# Side-chain swaps in a nanobody against the GGDEF domain of NbdA

A lone tyrosine, offering both an aromatic ring and a hydrogen-bonding hydroxyl, stands among the leucines, phenylalanines and charged residues of this site. The target is the GGDEF domain of NbdA, a cyclic di-GMP phosphodiesterase from Pseudomonas aeruginosa, and the binder is a 122-residue nanobody. All structures and effects described here are predictions from a structural model, plausible but untested by experiment.

Target sequence: KGLAVMFLDLDHFKRINDSLGHDSGDQLLKIVSERIRSVLRDSDVVARFAGDEFCVLADLTQDHEAHILSQRLMQKMKEPIALDGRTLVMTASVGVSLYPNDGEQCEELLKNAGLALHQSKACGRNNAQFFSR

Starting nanobody: EVQVVESGGGLVQPGGSLRLSCAASGFSFSEYIVIIGWYRQAPGNQHERVAIILNNGWTNYPDSVKGRFTISRDNAKNTGYLQMNSLKSEDTAVYYCATTRVFSPSEFKLYWGQGTQVTVSS

In silico complex, binder last:
Amino acid sequence: KGLAVMFLDLDHFKRINDSLGHDSGDQLLKIVSERIRSVLRDSDVVARFAGDEFCVLADLTQDHEAHILSQRLMQKMKEPIALDGRTLVMTASVGVSLYPNDGEQCEELLKNAGLALHQSKACGRNNAQFFSR
Amino acid sequence: EVQVVESGGGLVQPGGSLRLSCAASGFSFSEYIVIIGWYRQAPGNQHERVAIILNNGWTNYPDSVKGRFTISRDNAKNTGYLQMNSLKSEDTAVYYCATTRVFSPSEFKLYWGQGTQVTVSS
Repeated sequence: KGLAVMFLDLDHFKRINDSLGHDSGDQLLKIVSERIRSVLRDSDVVARFAGDEFCVLADLTQDHEAHILSQRLMQKMKEPIALDGRTLVMTASVGVSLYPNDGEQCEELLKNAGLALHQSKACGRNNAQFFSR
Repeated sequence: EVQVVESGGGLVQPGGSLRLSCAASGFSFSEYIVIIGWYRQAPGNQHERVAIILNNGWTNYPDSVKGRFTISRDNAKNTGYLQMNSLKSEDTAVYYCATTRVFSPSEFKLYWGQGTQVTVSS
């Protein structure tokens, strides 16, 4: 009985949001939230933290499902967004940890997904990183 | 002020059942990623995790309680539960509820209750 913990950040959101204005930024985040939800199953959870950060919790039957899900999320984020007469293209950075290999404690899984997200950003953004020791 | 309070402990005979409650205040289970866990400690023993539940309903149990204990949560009531069936004398311990709130990829907070005693004895 497996679990994927994923953290997702929108690449360069502050710069994009500054160019659009405050109200358009909120619309953009709603569109992104809907896109993330569209990739998830009913049993999966997405939560948006303040700003442009998201957490996804997904049940796994097999570990390869997490790789498939992360690729679907990134592909969905790349679809063009029409907003305020403009066409926007964004990418996302994703960090993933997997129960039990990346931790048997909740705090460990969360920390390790966060470390993987940091690695995704350090490796140039627009990628998904799975935690490795 | 965040508070976590356990209730439902007591004395029960072997084979009996108890239901523990974990009531949280100061935040909402519905607004964030919140992880609810139950732990126990018997005299002379280390703390043992006996159940965990995530927002998506994912649960995990050690073999010592699997099939006998069931964790659940009611986000509307801001309450977690541990149903303990087929209790054995080795289940005697102080039971603690812990909640982990996730604020961001780099910010988590863990809140413990004060514990509730469960005693399984003839």

Numbering is sequential along each chain and follows no antibody scheme. Each mutant is made from the running best, initially the starting nanobody, and its swaps carry forward only if it takes that place.

1. Predicted binding by the Asn60→Asp mutant trails that of the running best. This CDR2 residue keeps its hydrogen bond to target Tyr99 and now also rests against it. Elsewhere, binder Ile33 loses target Phe49 and Cys55, which may outweigh the local gain.

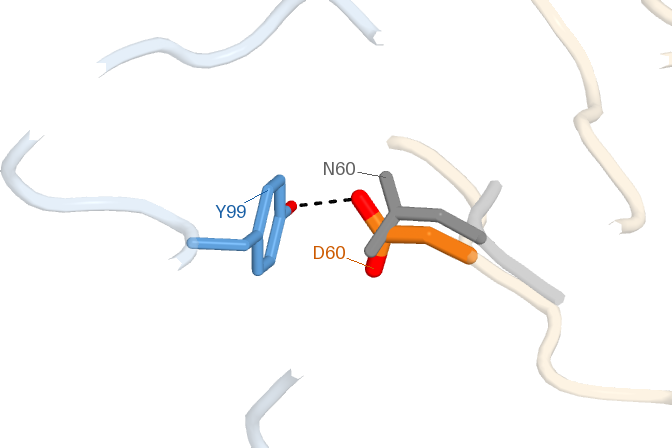
Asn60→Asp is shown with target Tyr99, the old side chain in gray, the new in orange and the target in blue. Only one of the repeated predictions is pictured each time, with dashes for its possible hydrogen bonds; a bond that most other predictions lack is treated as absent in the text.

2. Trp58→Phe is a probable large impairment. The CDR2 tryptophan lies against target Lys1, Leu3 and Tyr99, whereas the mutant cannot be placed reliably on the target. In this background, the smaller ring may cover too little of those strand residues.

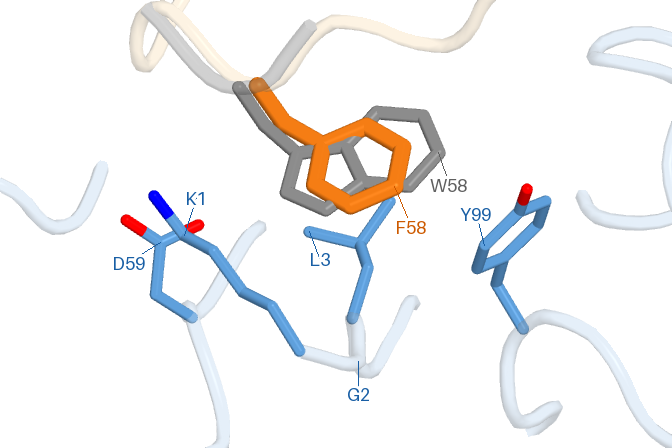
Trp58→Phe is shown with target Lys1, Gly2, Leu3, Asp59 and Tyr99.

3. For the Leu54→Phe/Asn60→Asp mutant, binding probably improves, and it becomes the running best. In CDR2, Phe54 keeps the leucine's contacts with target Leu3 and Leu57 and exchanges Cys106 for Leu109, while binder Asp60 hydrogen-bonds to target Tyr99. Since Asp60 alone fares worse, the ring's fit among these leucines plausibly supplies the gain, by itself or together with the aspartate.

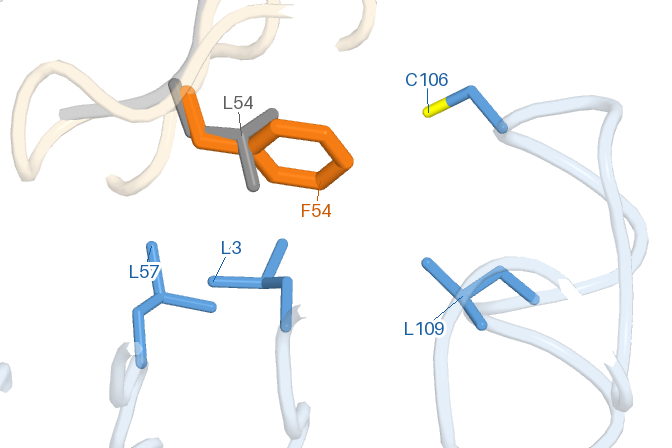
Leu54→Phe is shown with target Leu3, Leu57, Cys106 and Leu109.

4. Within CDR3, the Ser104→Trp/Pro105→Lys change sharply decreases predicted affinity. The tryptophan reaches target Phe49 and Ala50, where the serine makes little contact. The lysine, however, trades the proline's packing against target Phe7, Phe49, Glu53 and Leu117 for a backbone hydrogen bond to Glu53. Losing a rigid, nonpolar ring may be costly, though either swap could be responsible.

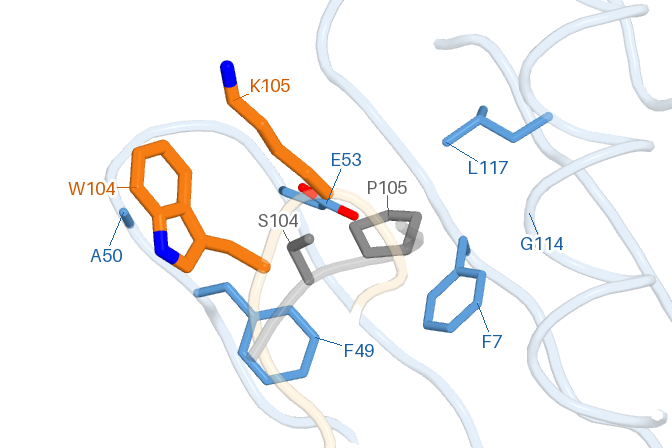
Ser104→Trp/Pro105→Lys is shown with target Phe7, Phe49, Ala50, Glu53, Gly114 and Leu117.

5. Modelled binding by the Asp60→Leu/Phe108→Glu mutant falls far behind that of the running best, and no dependable complex emerges. Leucine cannot keep the side-chain hydrogen bond to target Tyr99. In CDR3, glutamate puts a negative charge where a ring lay against target Glu107, Leu110 and Lys111, so both swaps are suspect.

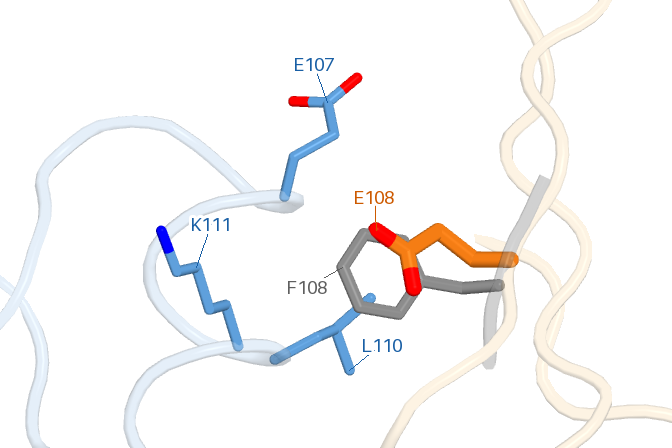
Phe108→Glu is shown with target Glu107, Leu110 and Lys111.

6. Phe54→Trp/Trp58→Phe is a probable improvement, and both swaps carry forward. Binder Trp54 adds target Val5, Cys106 and Leu110 to the phenylalanine's contacts. Binder Phe58 gives up a hydrogen bond to the backbone of target Gly2 but lies against Lys1, Gly2, Leu3, Asp59 and Tyr99. The same swap fares badly in mutant 2, so its effect appears to depend on its neighbors.

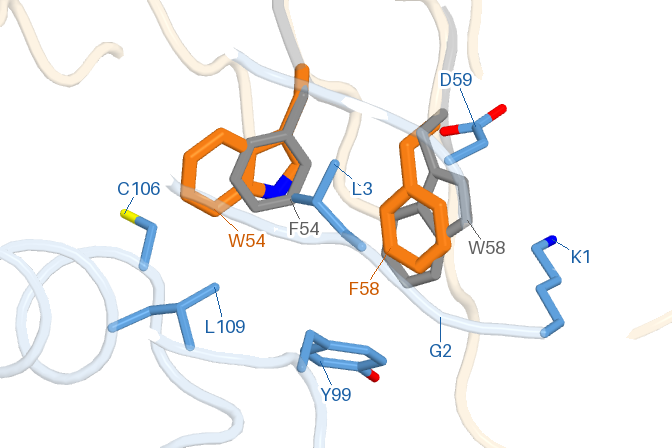
Phe54→Trp/Trp58→Phe is shown with target Lys1, Gly2, Leu3, Asp59, Tyr99, Cys106 and Leu109.

7. For the Asn56→Leu/Thr59→Trp mutant, binding probably deteriorates greatly. In CDR2, Asn56 touches target Val45 and Leu57 and hydrogen-bonds to Asp59, while leucine retains only Val45. Binder position 59 keeps its backbone hydrogen bond to target Lys1. The lost amide is thus the more visible explanation, although neither swap is tested alone.

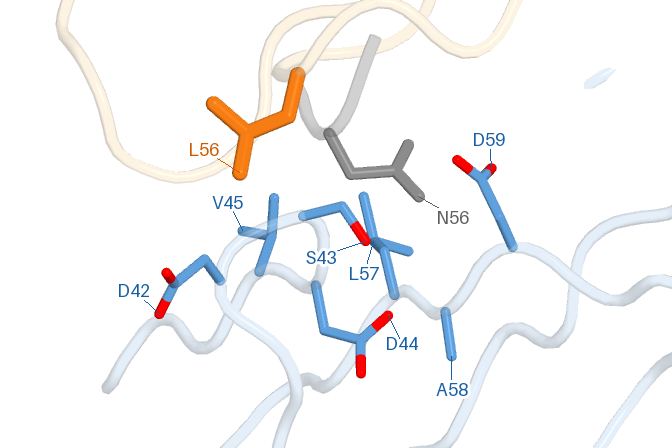
Asn56→Leu is shown with target Asp42, Ser43, Asp44, Val45, Leu57, Ala58 and Asp59.

8. The Phe58→Glu/Ser104→Trp change greatly lowers expected affinity, leaving the nanobody without a convincing position. A carboxylate replaces the ring beside target Leu3, Asp59 and Tyr99, and may be repelled by the aspartate. Added bulk at binder position 104 could also contribute.

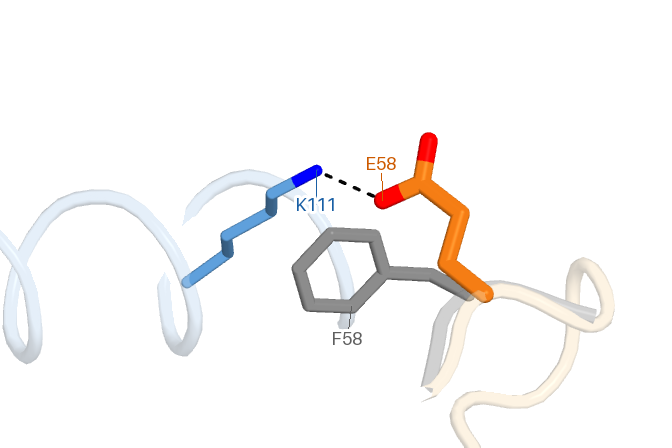
Phe58→Glu is shown with target Lys111, the old binder laid onto the new pose.

9. Computed binding by the Phe58→Leu mutant lags far behind that of the running best. Its placement is too uncertain for new contacts to be read. Because leucine is also nonpolar, the surface around target Gly2, Leu3 and Tyr99 seems to need a broad, flat ring as well as hydrophobicity.

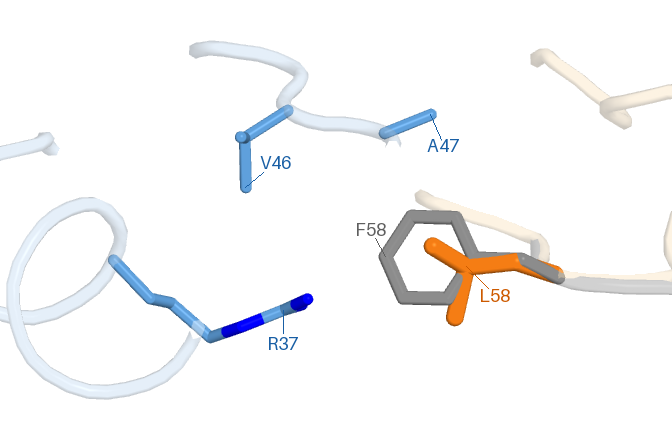
Phe58→Leu is shown with target Arg37, Val46 and Ala47, the old binder laid onto the new pose.

10. Asn56→Asp/Val102→Ile is a probable severe impairment, with no trustworthy bound arrangement. Aspartate lacks the amide that can donate a hydrogen bond to target Asp59, and would set like charges together. Isoleucine enlarges a CDR3 side chain already touching target Phe7, Phe49 and Leu110. Repulsion is a reasonable guess, but the two effects are not separated.

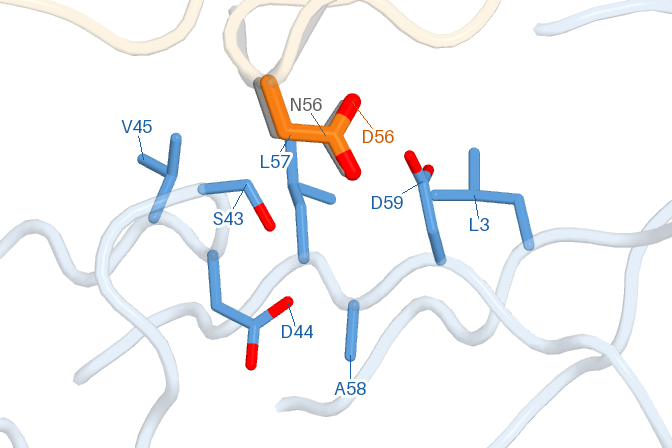
Asn56→Asp is shown with target Leu3, Ser43, Asp44, Val45, Leu57, Ala58 and Asp59.

11. For the Phe58→Asp mutant, binding probably deteriorates steeply, and the model settles on no clear complex. A short, charged side chain is presumably unable to cover target Leu3 and Tyr99 as the ring does, and is a poor neighbor for target Asp59.

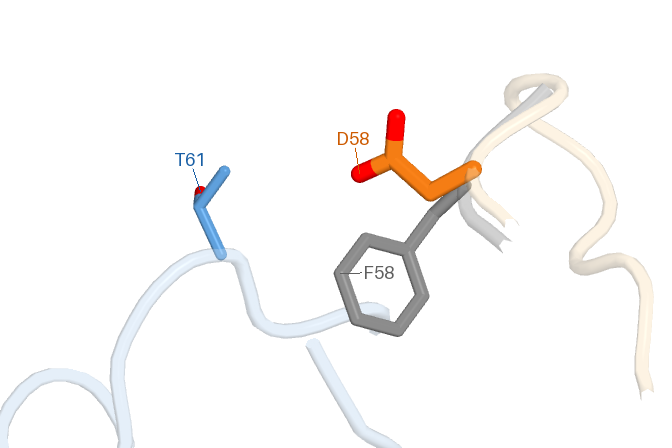
Phe58→Asp is shown with target Thr61, the old binder laid onto the new pose.

12. Within CDR1, the Tyr32→Gly change increases predicted affinity and joins the running best. The tyrosine has no lasting contact with the target, and the glycine only grazes target Ala47. The contacts do not explain this gain, though glycine may allow the loop a more comfortable shape.

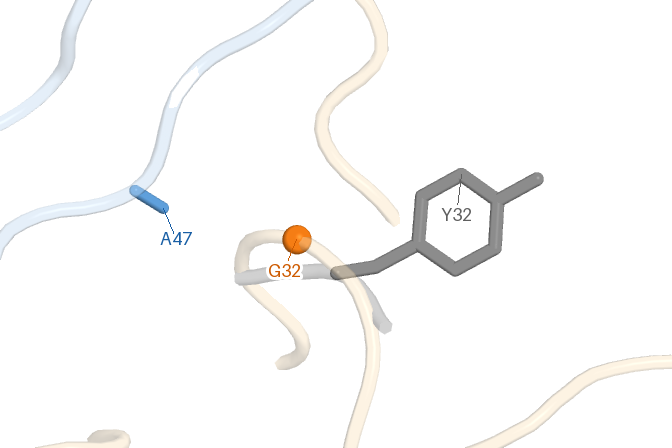
Tyr32→Gly is shown with target Ala47.

13. Predicted binding by the Trp54→Met mutant falls far short of that of the running best. Tryptophan spans target Leu3, Val5 and Leu57 on the strands and Cys106, Leu109 and Leu110 on the helix. Methionine keeps only Leu3, suggesting that a slender, flexible chain bridges the two surfaces poorly.

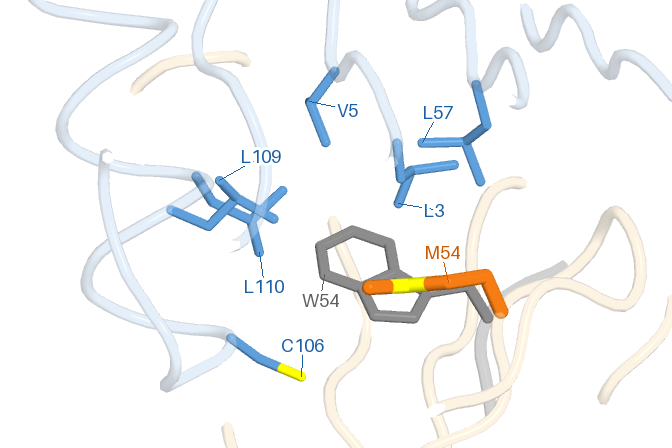
Trp54→Met is shown with target Leu3, Val5, Leu57, Cys106, Leu109 and Leu110.

14. Trp54→Phe is a probable slight improvement and is carried forward. The smaller ring retains just target Leu3, Leu57 and Leu109, while the binder's framework Arg49 gains a hydrogen bond to target Tyr99. Phenylalanine appears sufficient here, and wider contact need not mean a better fit.

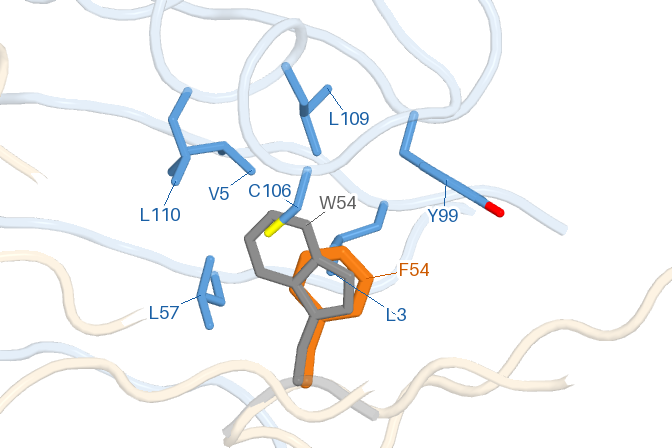
Trp54→Phe is shown with target Leu3, Val5, Leu57, Tyr99, Cys106, Leu109 and Leu110.

15. For the Val102→Leu mutant, binding probably persists about unchanged, so valine stays. Leucine keeps target Phe7, Phe49 and Leu110 and adds Cys55, while binder Phe108 loses target Lys111. This nonpolar patch seems to accept the extra carbon without rewarding it.

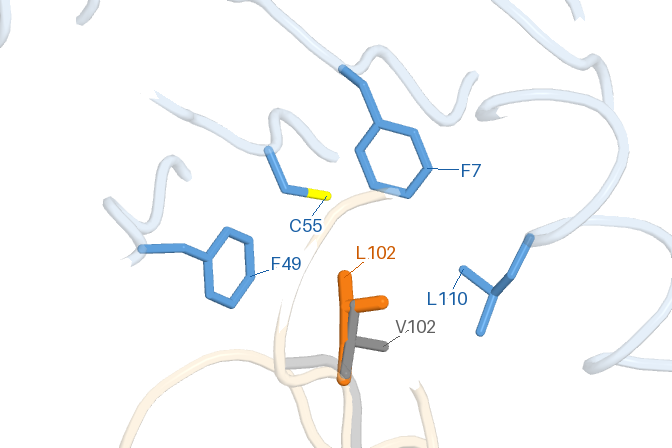
Val102→Leu is shown with target Phe7, Phe49, Cys55 and Leu110.

16. The Phe54→Tyr/Phe108→His change scarcely alters modelled affinity and is not kept. Tyrosine holds target Leu3 and Leu57 and exchanges Leu109 for Cys106. Histidine keeps target Leu110 but loses Glu107 and Lys111. Both positions may tolerate a more polar ring, unless opposing effects cancel.

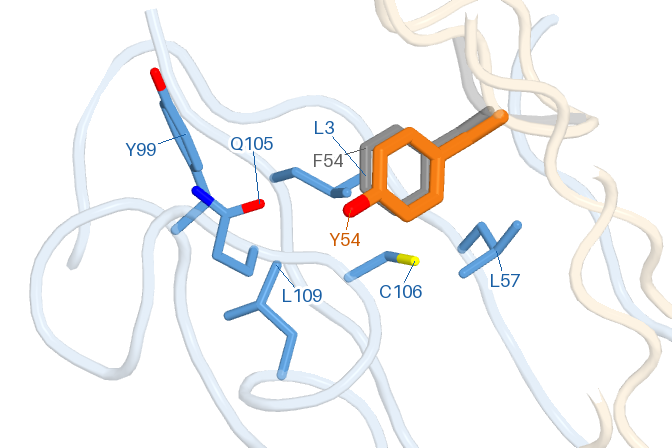
Phe54→Tyr is shown with target Leu3, Leu57, Tyr99, Gln105, Cys106 and Leu109.

17. Expected binding by the Phe103→Tyr mutant resembles that of the running best, which stands. Either ring at this CDR3 position merely brushes target Phe49, so the added hydroxyl presumably has little to act on.

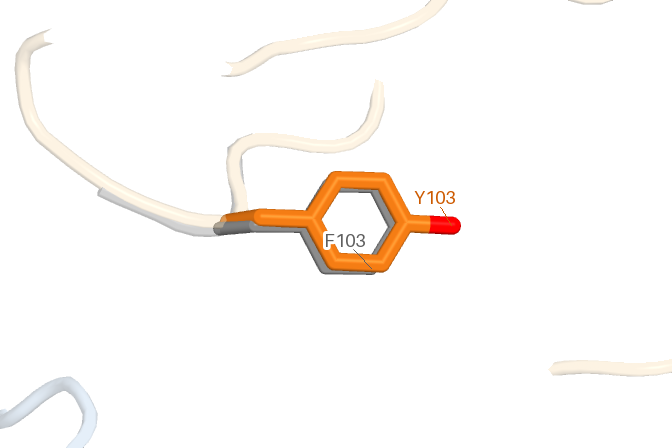
Phe103→Tyr is shown with no target residue near enough to draw.

18. Phe58→Gln/Pro105→Leu is a probable large impairment and yields no reliable placement. It removes both the aromatic ring against target Leu3 and Tyr99 and the proline against target Phe7, Glu53 and Leu117. Either loss could account for the result.

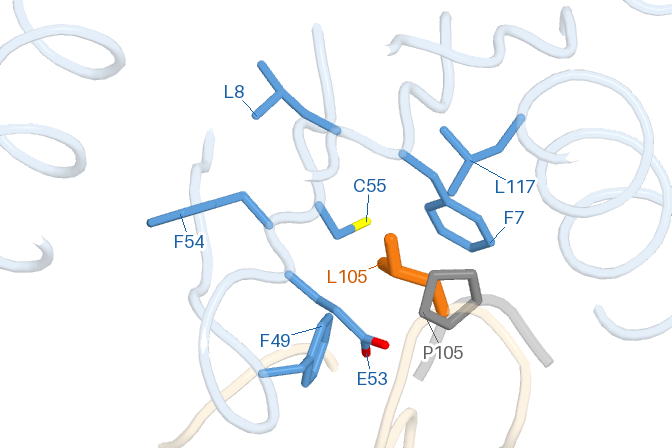
Pro105→Leu is shown with target Phe7, Leu8, Phe49, Glu53, Phe54, Cys55 and Leu117.

The best design overall is mutant 14, which differs from the start by Tyr32→Gly/Leu54→Phe/Trp58→Phe/Asn60→Asp. It ranks far above the start in predicted binding, and its interface is modelled with confidence.

Final nanobody: EVQVVESGGGLVQPGGSLRLSCAASGFSFSEGIVIIGWYRQAPGNQHERVAIIFNNGFTDYPDSVKGRFTISRDNAKNTGYLQMNSLKSEDTAVYYCATTRVFSPSEFKLYWGQGTQVTVSS

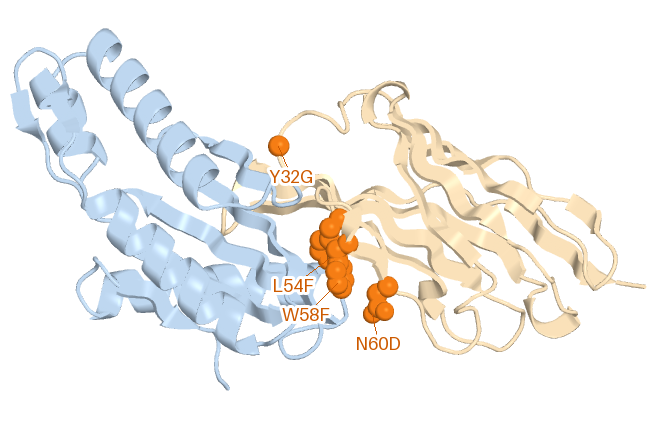
The final complex is shown with the target in pale blue, the binder in pale orange and the side chains that differ from the start as orange spheres.

Against this target, the predictions favor aromatic rings at binder positions 54 and 58. Position 54 sits among target Leu3, Leu57 and Leu109, where phenylalanine slightly outranks tryptophan. Position 58 covers target Gly2, Leu3, Asp59 and Tyr99, and phenylalanine succeeds there only in designs that also have an aromatic residue at 54 and Asp60. Hydrogen bonds accompany these rings, from binder Asn56 to target Asp59 and from binder Arg49 and Asp60 to target Tyr99.

The rest of the modelled interface is largely nonpolar. Binder Ile33, Pro105 and a valine or leucine at 102 cover the patch around target Phe7 and Phe49, while binder Ile35 and Phe108 meet the helix bearing target Leu110. Glycine is preferred to tyrosine at binder position 32, for unclear reasons. The predictions disfavor methionine at 54 and every nonaromatic residue tried at 58. On the weaker evidence of paired swaps, they also discourage replacing Asn56 or Pro105, or combining leucine at 60 with glutamate at 108.